# An antibody Fv against a Streptomyces replication-relaxation protein

## The starting design and its footprint

The starting design was an antibody Fv that lay across a helix and neighboring strands of a replication-relaxation family protein from Streptomyces flaveolus, possibly a single domain of it.

Target: MTDVETGSRDRLAVAVLTQYRMATTEQMHLILSPDVRIEQTRRRLVKLRGEGLIDRVTLPQAGRTRVWHATR

Starting Fv: VH: QVQLVESGGGVVQPGRSLRLSCAASGFTFSDYIMHWVRQAPGKGLEWVALISYSGNNKYYSDSVKGRFTISRDNSKNTLYLQLKSLRPDDTAVYYCVGEKIDDDDRLVVHWGQGTLVTVSS VL: DIQMTQSPSSLSASIGDRVTITCRASRHIYNNLNWYQHKPGRAPKLLIYEASTLQAGVPSRFSGSGSGTDFTFTISSLQPEDFATYYCQQLSISTGAFGGGTKVDIK

This is the structural model for those sequences.
Amino acid sequence: MTDVETGSRDRLAVAVLTQYRMATTEQMHLILSPDVRIEQTRRRLVKLRGEGLIDRVTLPQAGRTRVWHATR
Amino acid sequence: QVQLVESGGGVVQPGRSLRLSCAASGFTFSDYIMHWVRQAPGKGLEWVALISYSGNNKYYSDSVKGRFTISRDNSKNTLYLQLKSLRPDDTAVYYCVGEKIDDDDRLVVHWGQGTLVTVSS
Amino acid sequence: DIQMTQSPSSLSASIGDRVTITCRASRHIYNNLNWYQHKPGRAPKLLIYEASTLQAGVPSRFSGSGSGTDFTFTISSLQPEDFATYYCQQLSISTGAFGGGTKVDIK
């Protein structure tokens, strides 16, 4: 996936979370960029959190699954 | 080494204004969500405000909303807090705090040592 | 604003005691909860984040549990360096509200 598509994936990530309310890192990976490493998706989501557009929660059960949501 | 150094504290009269600064070094400042946290004498920690990486999103506690403005200049590695319409109950040590989620998905937090603001007649 | 209700406000304990502190959030916060240690004259020190994850370099006698609205912080065997004030904090990208603190003193 090329850097030319970066802005459109950021907008898609926020739109997905606005519509579906919540998604795991793995779900967001499959939607946004399944052909790259999941760490790239994680870094994108962390960047969007740092901009104040999304946040995450960690489910307390096994696996410590990270779930993302839009801040509004 | 990581450092956050607050400055600009002092003694001021009620109704006056003050600007606090926090100089960051030893880390990539623009990767951090930044906060101000204060502690009044004999009291607990109180969260004051936060600002996103780029400065585009800012959030305030109800106690300071409308009177305080958080800002940042990533080119100068500096966080600011403009305190207006100061009241005696704004007297506190003000801490600069940075937080991020690192490449190992861990929370990283850095604190400054604080700067004292005293609001008295 | 989220209100974080921490109890007790103070306690006295002896070296070797088990110490338990509780924190309740006014809304469901999943596990977005930190525990801090604060000693006079020093910056607060993060001990635990995400309710139960120990920060690097923090001794294993410190632990945290809970999710949703009710959280517990435990020191399994109190050491001389553990006399301090402890705070819970709800941390998100829009707020960082603290509990009122628990002062742990020598009995």

All structures and binding effects here came from calculation, not experiment. Numbering runs sequentially along each chain; binder residues are marked VH or VL, and unmarked residues are the target's.

VH CDR-H1 and CDR-H2 covered the helix end at Gly50 and Glu51. CDR-H3 brought acids to the target's arginines: VH Glu99 paired with Arg49, VH Asp103 with Arg42, and VH Asp105 with Arg42, Arg56 and Arg66. VL followed the strand from Asp55 to Thr58, with VL Glu50 also reaching Arg56 and Arg66. Each mutant was compared with the incumbent, the best design up to that point.

## The hydrophobic contacts around Arg49 and Gly50

With VH Ile101→Leu and VL Ile93→Val, computed binding went up, and this mutant became the incumbent. VH Leu101 still leaned on Arg49 but left Val46 and Arg56. The smaller VL Val93 gave up Thr71 while keeping Arg49, Gly52 and Asp55, including a backbone hydrogen bond to the last. Elsewhere, VL Tyr30 reached Leu59 and VL Asn31 added a hydrogen bond to Thr58, while VH Asp103 lost its hold on Arg42. These mixed changes did not clearly explain the gain.

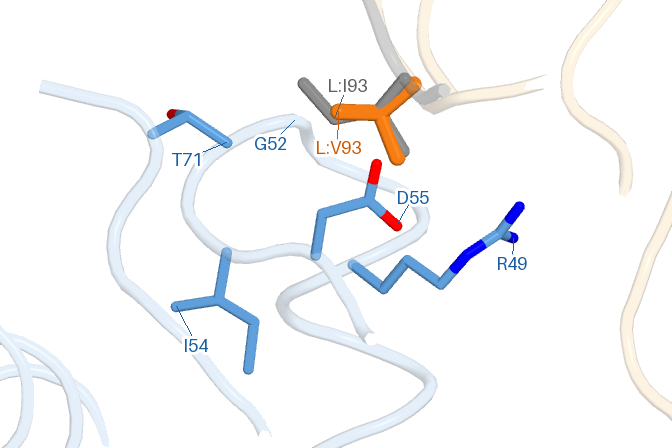
VL Ile93→Val near Arg49, Gly52 and Asp55, with the old side chain gray, the new one orange and target residues blue. Here and below, any dashes link polar atoms that lie close in one sampled model; the text counts only contacts that most of the models share.

VL Tyr30→Asp with VL Val93→Leu sent computed binding sharply down. No reliable placement emerged, so the new contacts were unknown. The CDR-L1 tyrosine had covered Met22, Val57 and Leu59, a greasy patch that would poorly suit a small, charged aspartate. Leucine might also have fitted badly where the β-branched valine and isoleucine had sat.

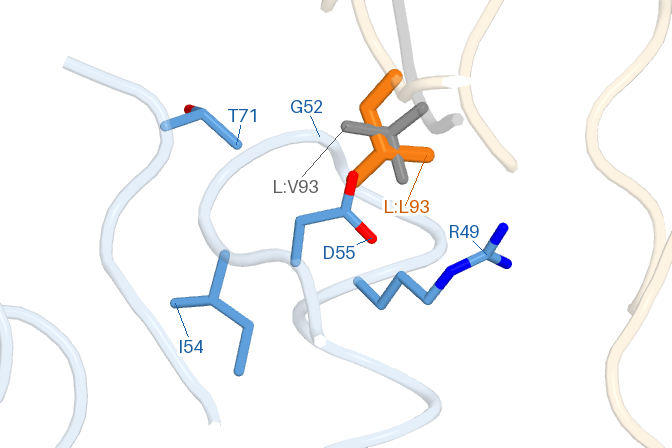
VL Val93→Leu beside Arg49, Gly52, Ile54 and Asp55.

Computed binding also fell steeply for VH Tyr53→Asp and VH Leu101→Ser, leaving the binding mode uncertain. The tyrosine had rested on Gly50, backbone bonded to backbone, and the leucine on Arg49. Both swaps removed nonpolar surface, and the aspartate might have been repelled by nearby Glu51.

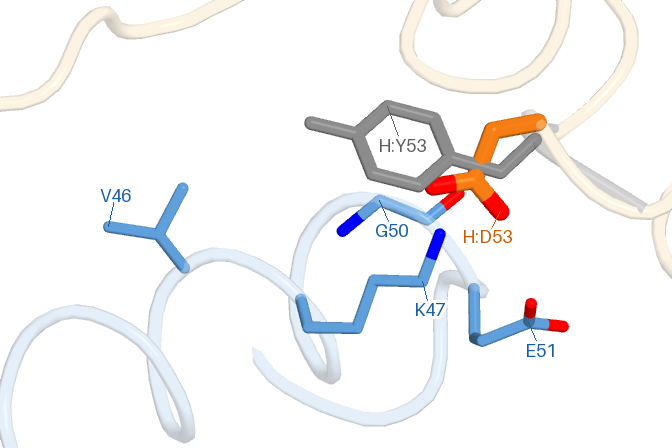
VH Tyr53→Asp near Val46, Lys47, Gly50 and Glu51.

## The arginine cluster and the helix end

The CDR-H3 swaps VH Asp103→Glu and VH Asp105→Asn took computed binding down. VH residue 103 only grazed Arg42 and Arg43 in either form. Neutral VH Asn105 hydrogen-bonded to Arg56 but surrendered the salt bridges to Arg42, Arg56 and Arg66, and VH Asp102 lost its backbone bond to Arg42. Losing charge pairing with little in return was a plausible cause.

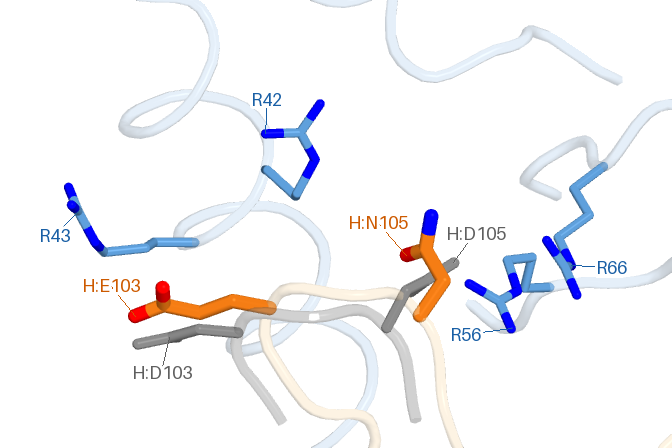
VH Asp103→Glu and VH Asp105→Asn among Arg42, Arg43, Arg56 and Arg66.

Combining VH Ser52→Leu with VL Asn31→Ser drove computed binding far down. VH Ser52 had nestled against Glu51; the leucine only brushed the helix end, and VH Ser54 and VH Asn57 lost their hydrogen bonds to Glu51. VL Ser31 still bonded to the Thr58 backbone, so the likelier culprit was leucine's bulk displacing CDR-H2.

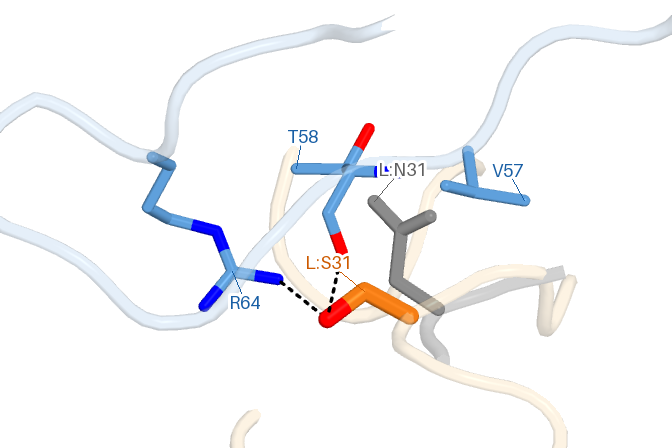
VL Asn31→Ser beside Val57, Thr58 and Arg64.

For VH Tyr53→Arg and VH Lys100→Thr, computed binding rose, giving a new incumbent. The arginine kept the Gly50 contact and backbone bond, and also lay against Lys47. VH Lys100 had made no lasting contact, and the threonine just skimmed Val46 and Arg49. Meanwhile VH Ile33 gained Arg49 and VH Leu101 regained Val46, suggesting a snugger fit on the helix, though neither swap could be credited alone.

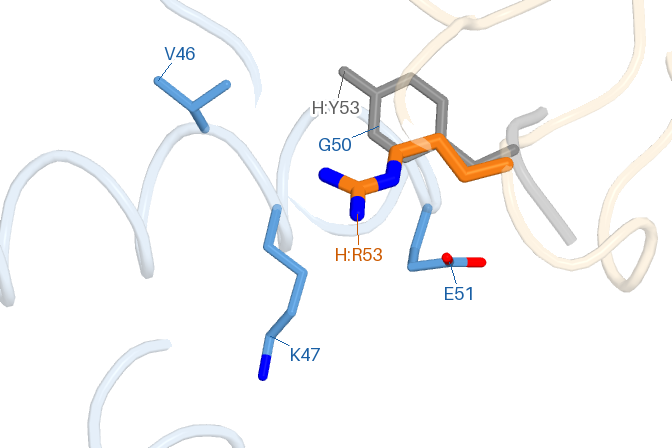
VH Tyr53→Arg beside Lys47, Gly50 and Glu51.

The mutant carrying VH Ser54→Asp and VL Ser92→Tyr showed a large drop in computed binding and could not be placed with confidence. VH Ser54 had hydrogen-bonded to Glu51, so an aspartate there would set acid against acid. VL Ser92 had sat at the edge of Asp55, where a tyrosine might have lacked room.

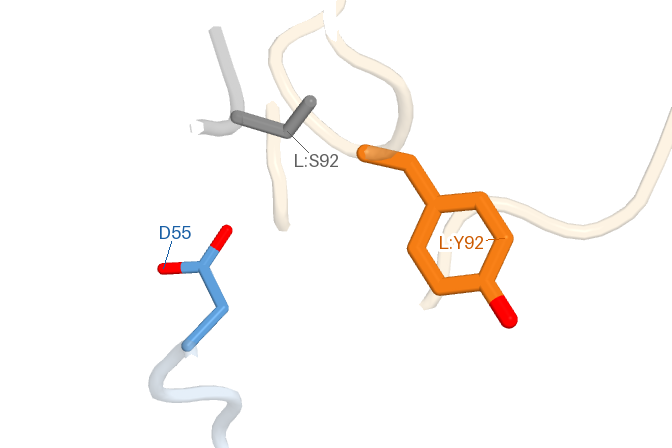
VL Ser92→Tyr near Asp55, drawn on the incumbent's pose.

After VH Ile33→Glu and VH Arg53→Leu, computed binding went down heavily, again with no dependable pose. The isoleucine had covered Arg49 and Gly50, and the arginine Lys47 and Gly50. Glycine leaves the backbone exposed for close packing but offers no partner for a charge, so burying a glutamate there was probably costly. The leucine's share was unknown.

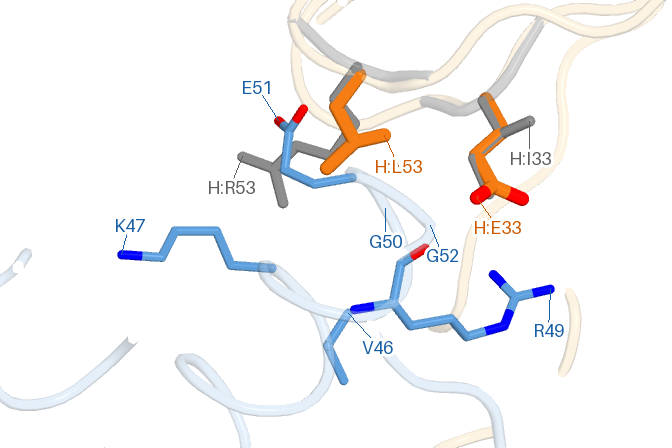
VH Ile33→Glu and VH Arg53→Leu around Lys47, Arg49, Gly50 and Glu51.

VH Arg53→Tyr, paired with VH Thr100→Val, lowered computed binding. The restored tyrosine touched Lys47, Gly50 and Glu51 and kept the backbone bond, while the valine made no consistent contact. VH Asp31 gained a salt bridge to Lys47, but VH Ser54 lost its backbone bond to Glu51. The result supported the arginine and threonine as a pair, without an obvious explanation in the contacts.

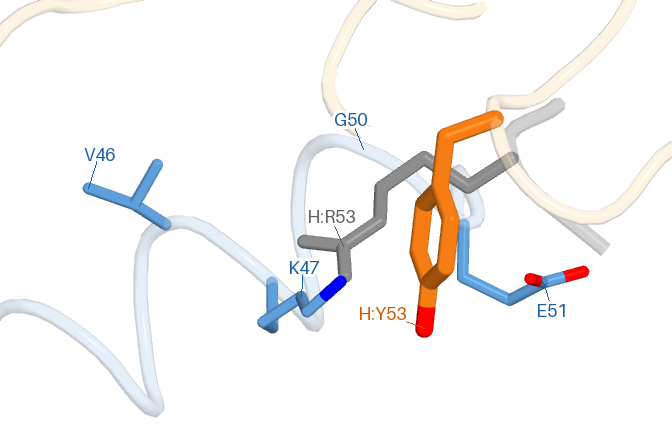
VH Arg53→Tyr near Lys47, Gly50 and Glu51.

## CDR-H3 and the strand face

Computed binding held about level with VH Asp105→His and VL Asn31→Ile, and the incumbent stayed. Histidine traded the salt bridges for packing against Arg42, Val46 and Trp68 and a hydrogen bond to the Arg42 backbone. VL Ile31 touched Thr58 without the asparagine's hydrogen bonds, and VL Glu50 gained a backbone bond to Arg64. New contacts apparently offset the losses, so an acid at VH 105 was not indispensable.

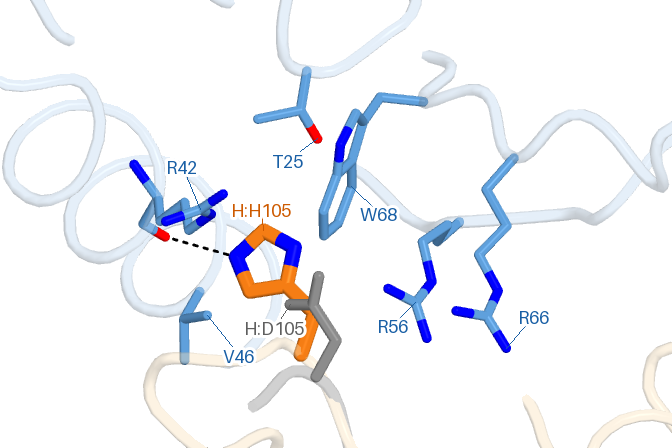
VH Asp105→His among Arg42, Val46, Arg56, Arg66 and Trp68.

VH Ile33→Phe together with VH Leu101→Pro cut computed binding severely, and no trustworthy pose remained. Both original residues had pressed on the helix around Arg49. The replacements were also nonpolar, so shape was the likelier problem: phenylalanine could crowd Gly50, while proline could bend CDR-H3 and forfeit leucine's reach to Val46.

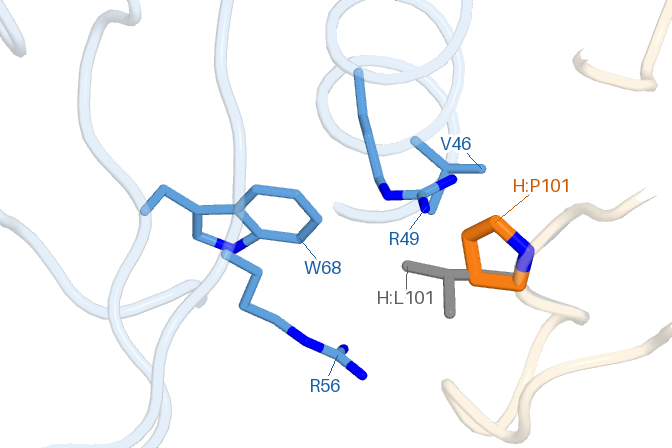
VH Leu101→Pro near Val46, Arg49, Arg56 and Trp68, drawn on the incumbent's pose.

When VL Ser52→Tyr joined VL Ser92→Thr, computed binding went up and the mutant took over as incumbent. The CDR-L2 serine had made no stable contact, whereas the tyrosine lay against Arg64 in a target loop; aromatic rings pack well on arginine's flat end and aliphatic stem. VL Thr92 remained marginal to Asp55, making the tyrosine the more probable contributor.

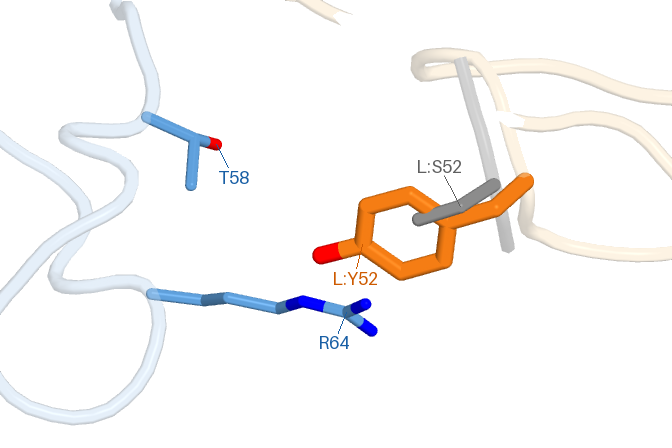
VL Ser52→Tyr beside Thr58 and Arg64.

VH Asp105→Trp and VL Glu50→Asp brought computed binding down. Tryptophan lay against Thr25, Arg42 and Trp68 but could not form the aspartate's salt bridges. The shorter VL Asp50 held Arg56 and lost Arg66, while VH Asp102 and VH Asp103 lost their bonds to Arg42. Here, added packing seemingly failed to repay a wider loss of charge pairing.

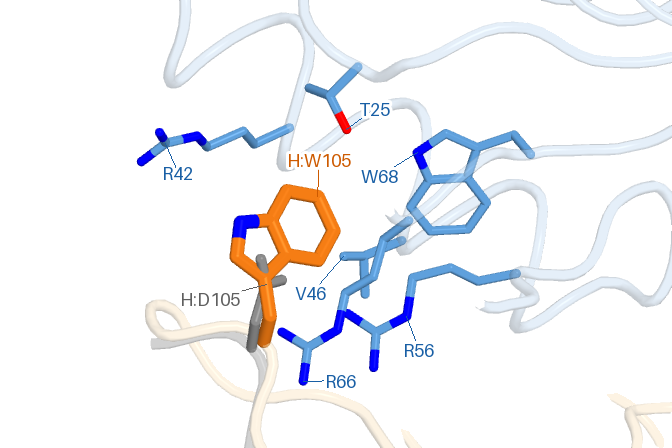
VH Asp105→Trp among Thr25, Arg42, Arg56, Arg66 and Trp68.

## The flanks of the site

VH Ser52→Ala with VL Tyr52→Leu left computed binding essentially unchanged, so neither was kept. Alanine sat on Glu51 as serine had, and leucine took over the Arg64 contact. This suggested that small size mattered more than a hydroxyl at VH 52, and that VL 52 did not need a ring.

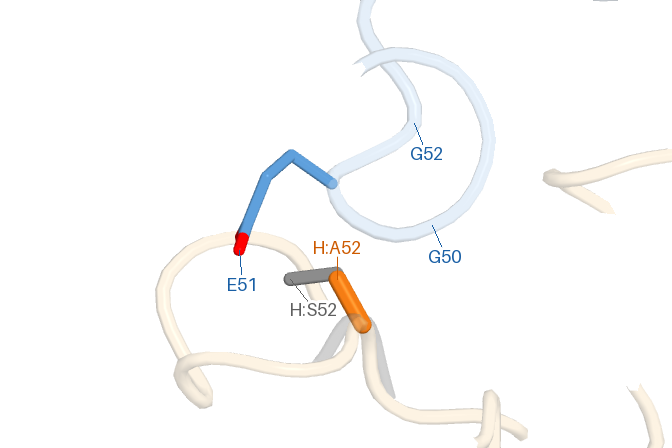
VH Ser52→Ala beside Gly50, Glu51 and Gly52.

VL Tyr30→Asp and VL Val93→Leu, now applied to this incumbent, once more sent computed binding far down, with no credible placement. The intervening gains did not rescue the pair, which again removed the ring covering Met22, Val57 and Leu59 and altered the side chain next to Gly52.

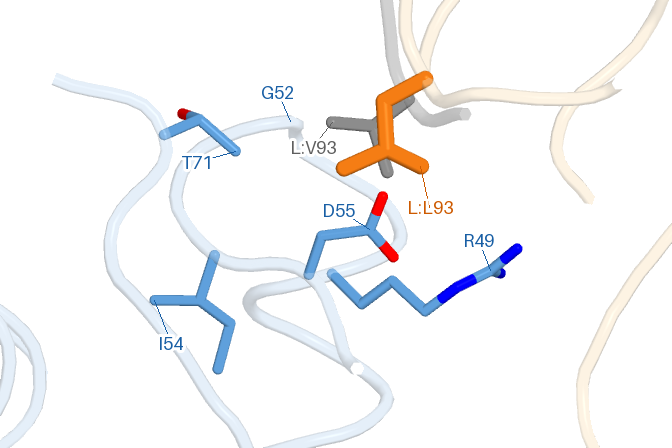
VL Val93→Leu near Arg49, Gly52, Asp55 and Thr71.

## The whole interface

The best design carried VH Tyr53→Arg, VH Lys100→Thr, VH Ile101→Leu, VL Ser52→Tyr, VL Ser92→Thr and VL Ile93→Val. Its computed binding was far above that of the start, and its interface was confidently predicted.

Final Fv: VH: QVQLVESGGGVVQPGRSLRLSCAASGFTFSDYIMHWVRQAPGKGLEWVALISRSGNNKYYSDSVKGRFTISRDNSKNTLYLQLKSLRPDDTAVYYCVGETLDDDDRLVVHWGQGTLVTVSS VL: DIQMTQSPSSLSASIGDRVTITCRASRHIYNNLNWYQHKPGRAPKLLIYEAYTLQAGVPSRFSGSGSGTDFTFTISSLQPEDFATYYCQQLTVSTGAFGGGTKVDIK

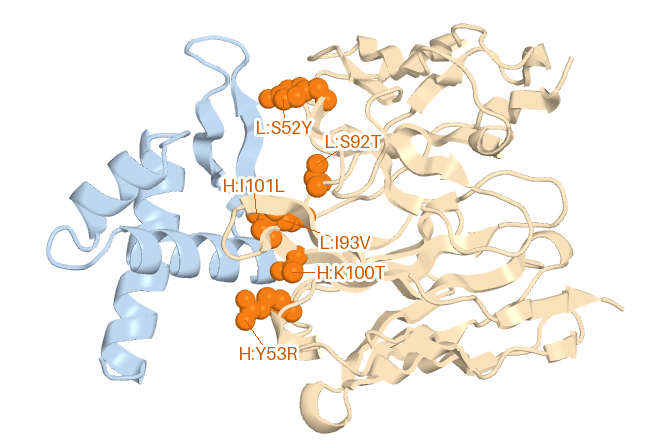
The final complex, with the target pale blue, the binder pale orange and side chains that differ from the start as orange spheres.

Because swaps came in pairs, preferences at single positions remained inferences. On the helix, the predictions favored medium aliphatic side chains at VH 33, VH 101 and VL 93 around Arg49, with arginine at VH 53 alongside threonine at VH 100. Near Glu51 they favored a small residue at VH 52 and intact hydrogen bonds from VH Ser54 and VH Asn57.

Facing the arginines, the best model kept acids at VH 99, 103 and 105 and a full-length glutamate at VL 50, although histidine at VH 105 was tolerated in one pairing. On the strand side, the predictions favored tyrosine at VL 30 over the nonpolar patch and tyrosine or leucine at VL 52 against Arg64.

They disfavored mutants with acids at VH 33, 53 or 54 or VL 30, extra bulk at VH 33, VH 52 or VL 92 on the scale of leucine or an aromatic ring, or serine or proline at VH 101. Despite the target's many positive charges, negative charge appeared useful only where it could pair directly with one.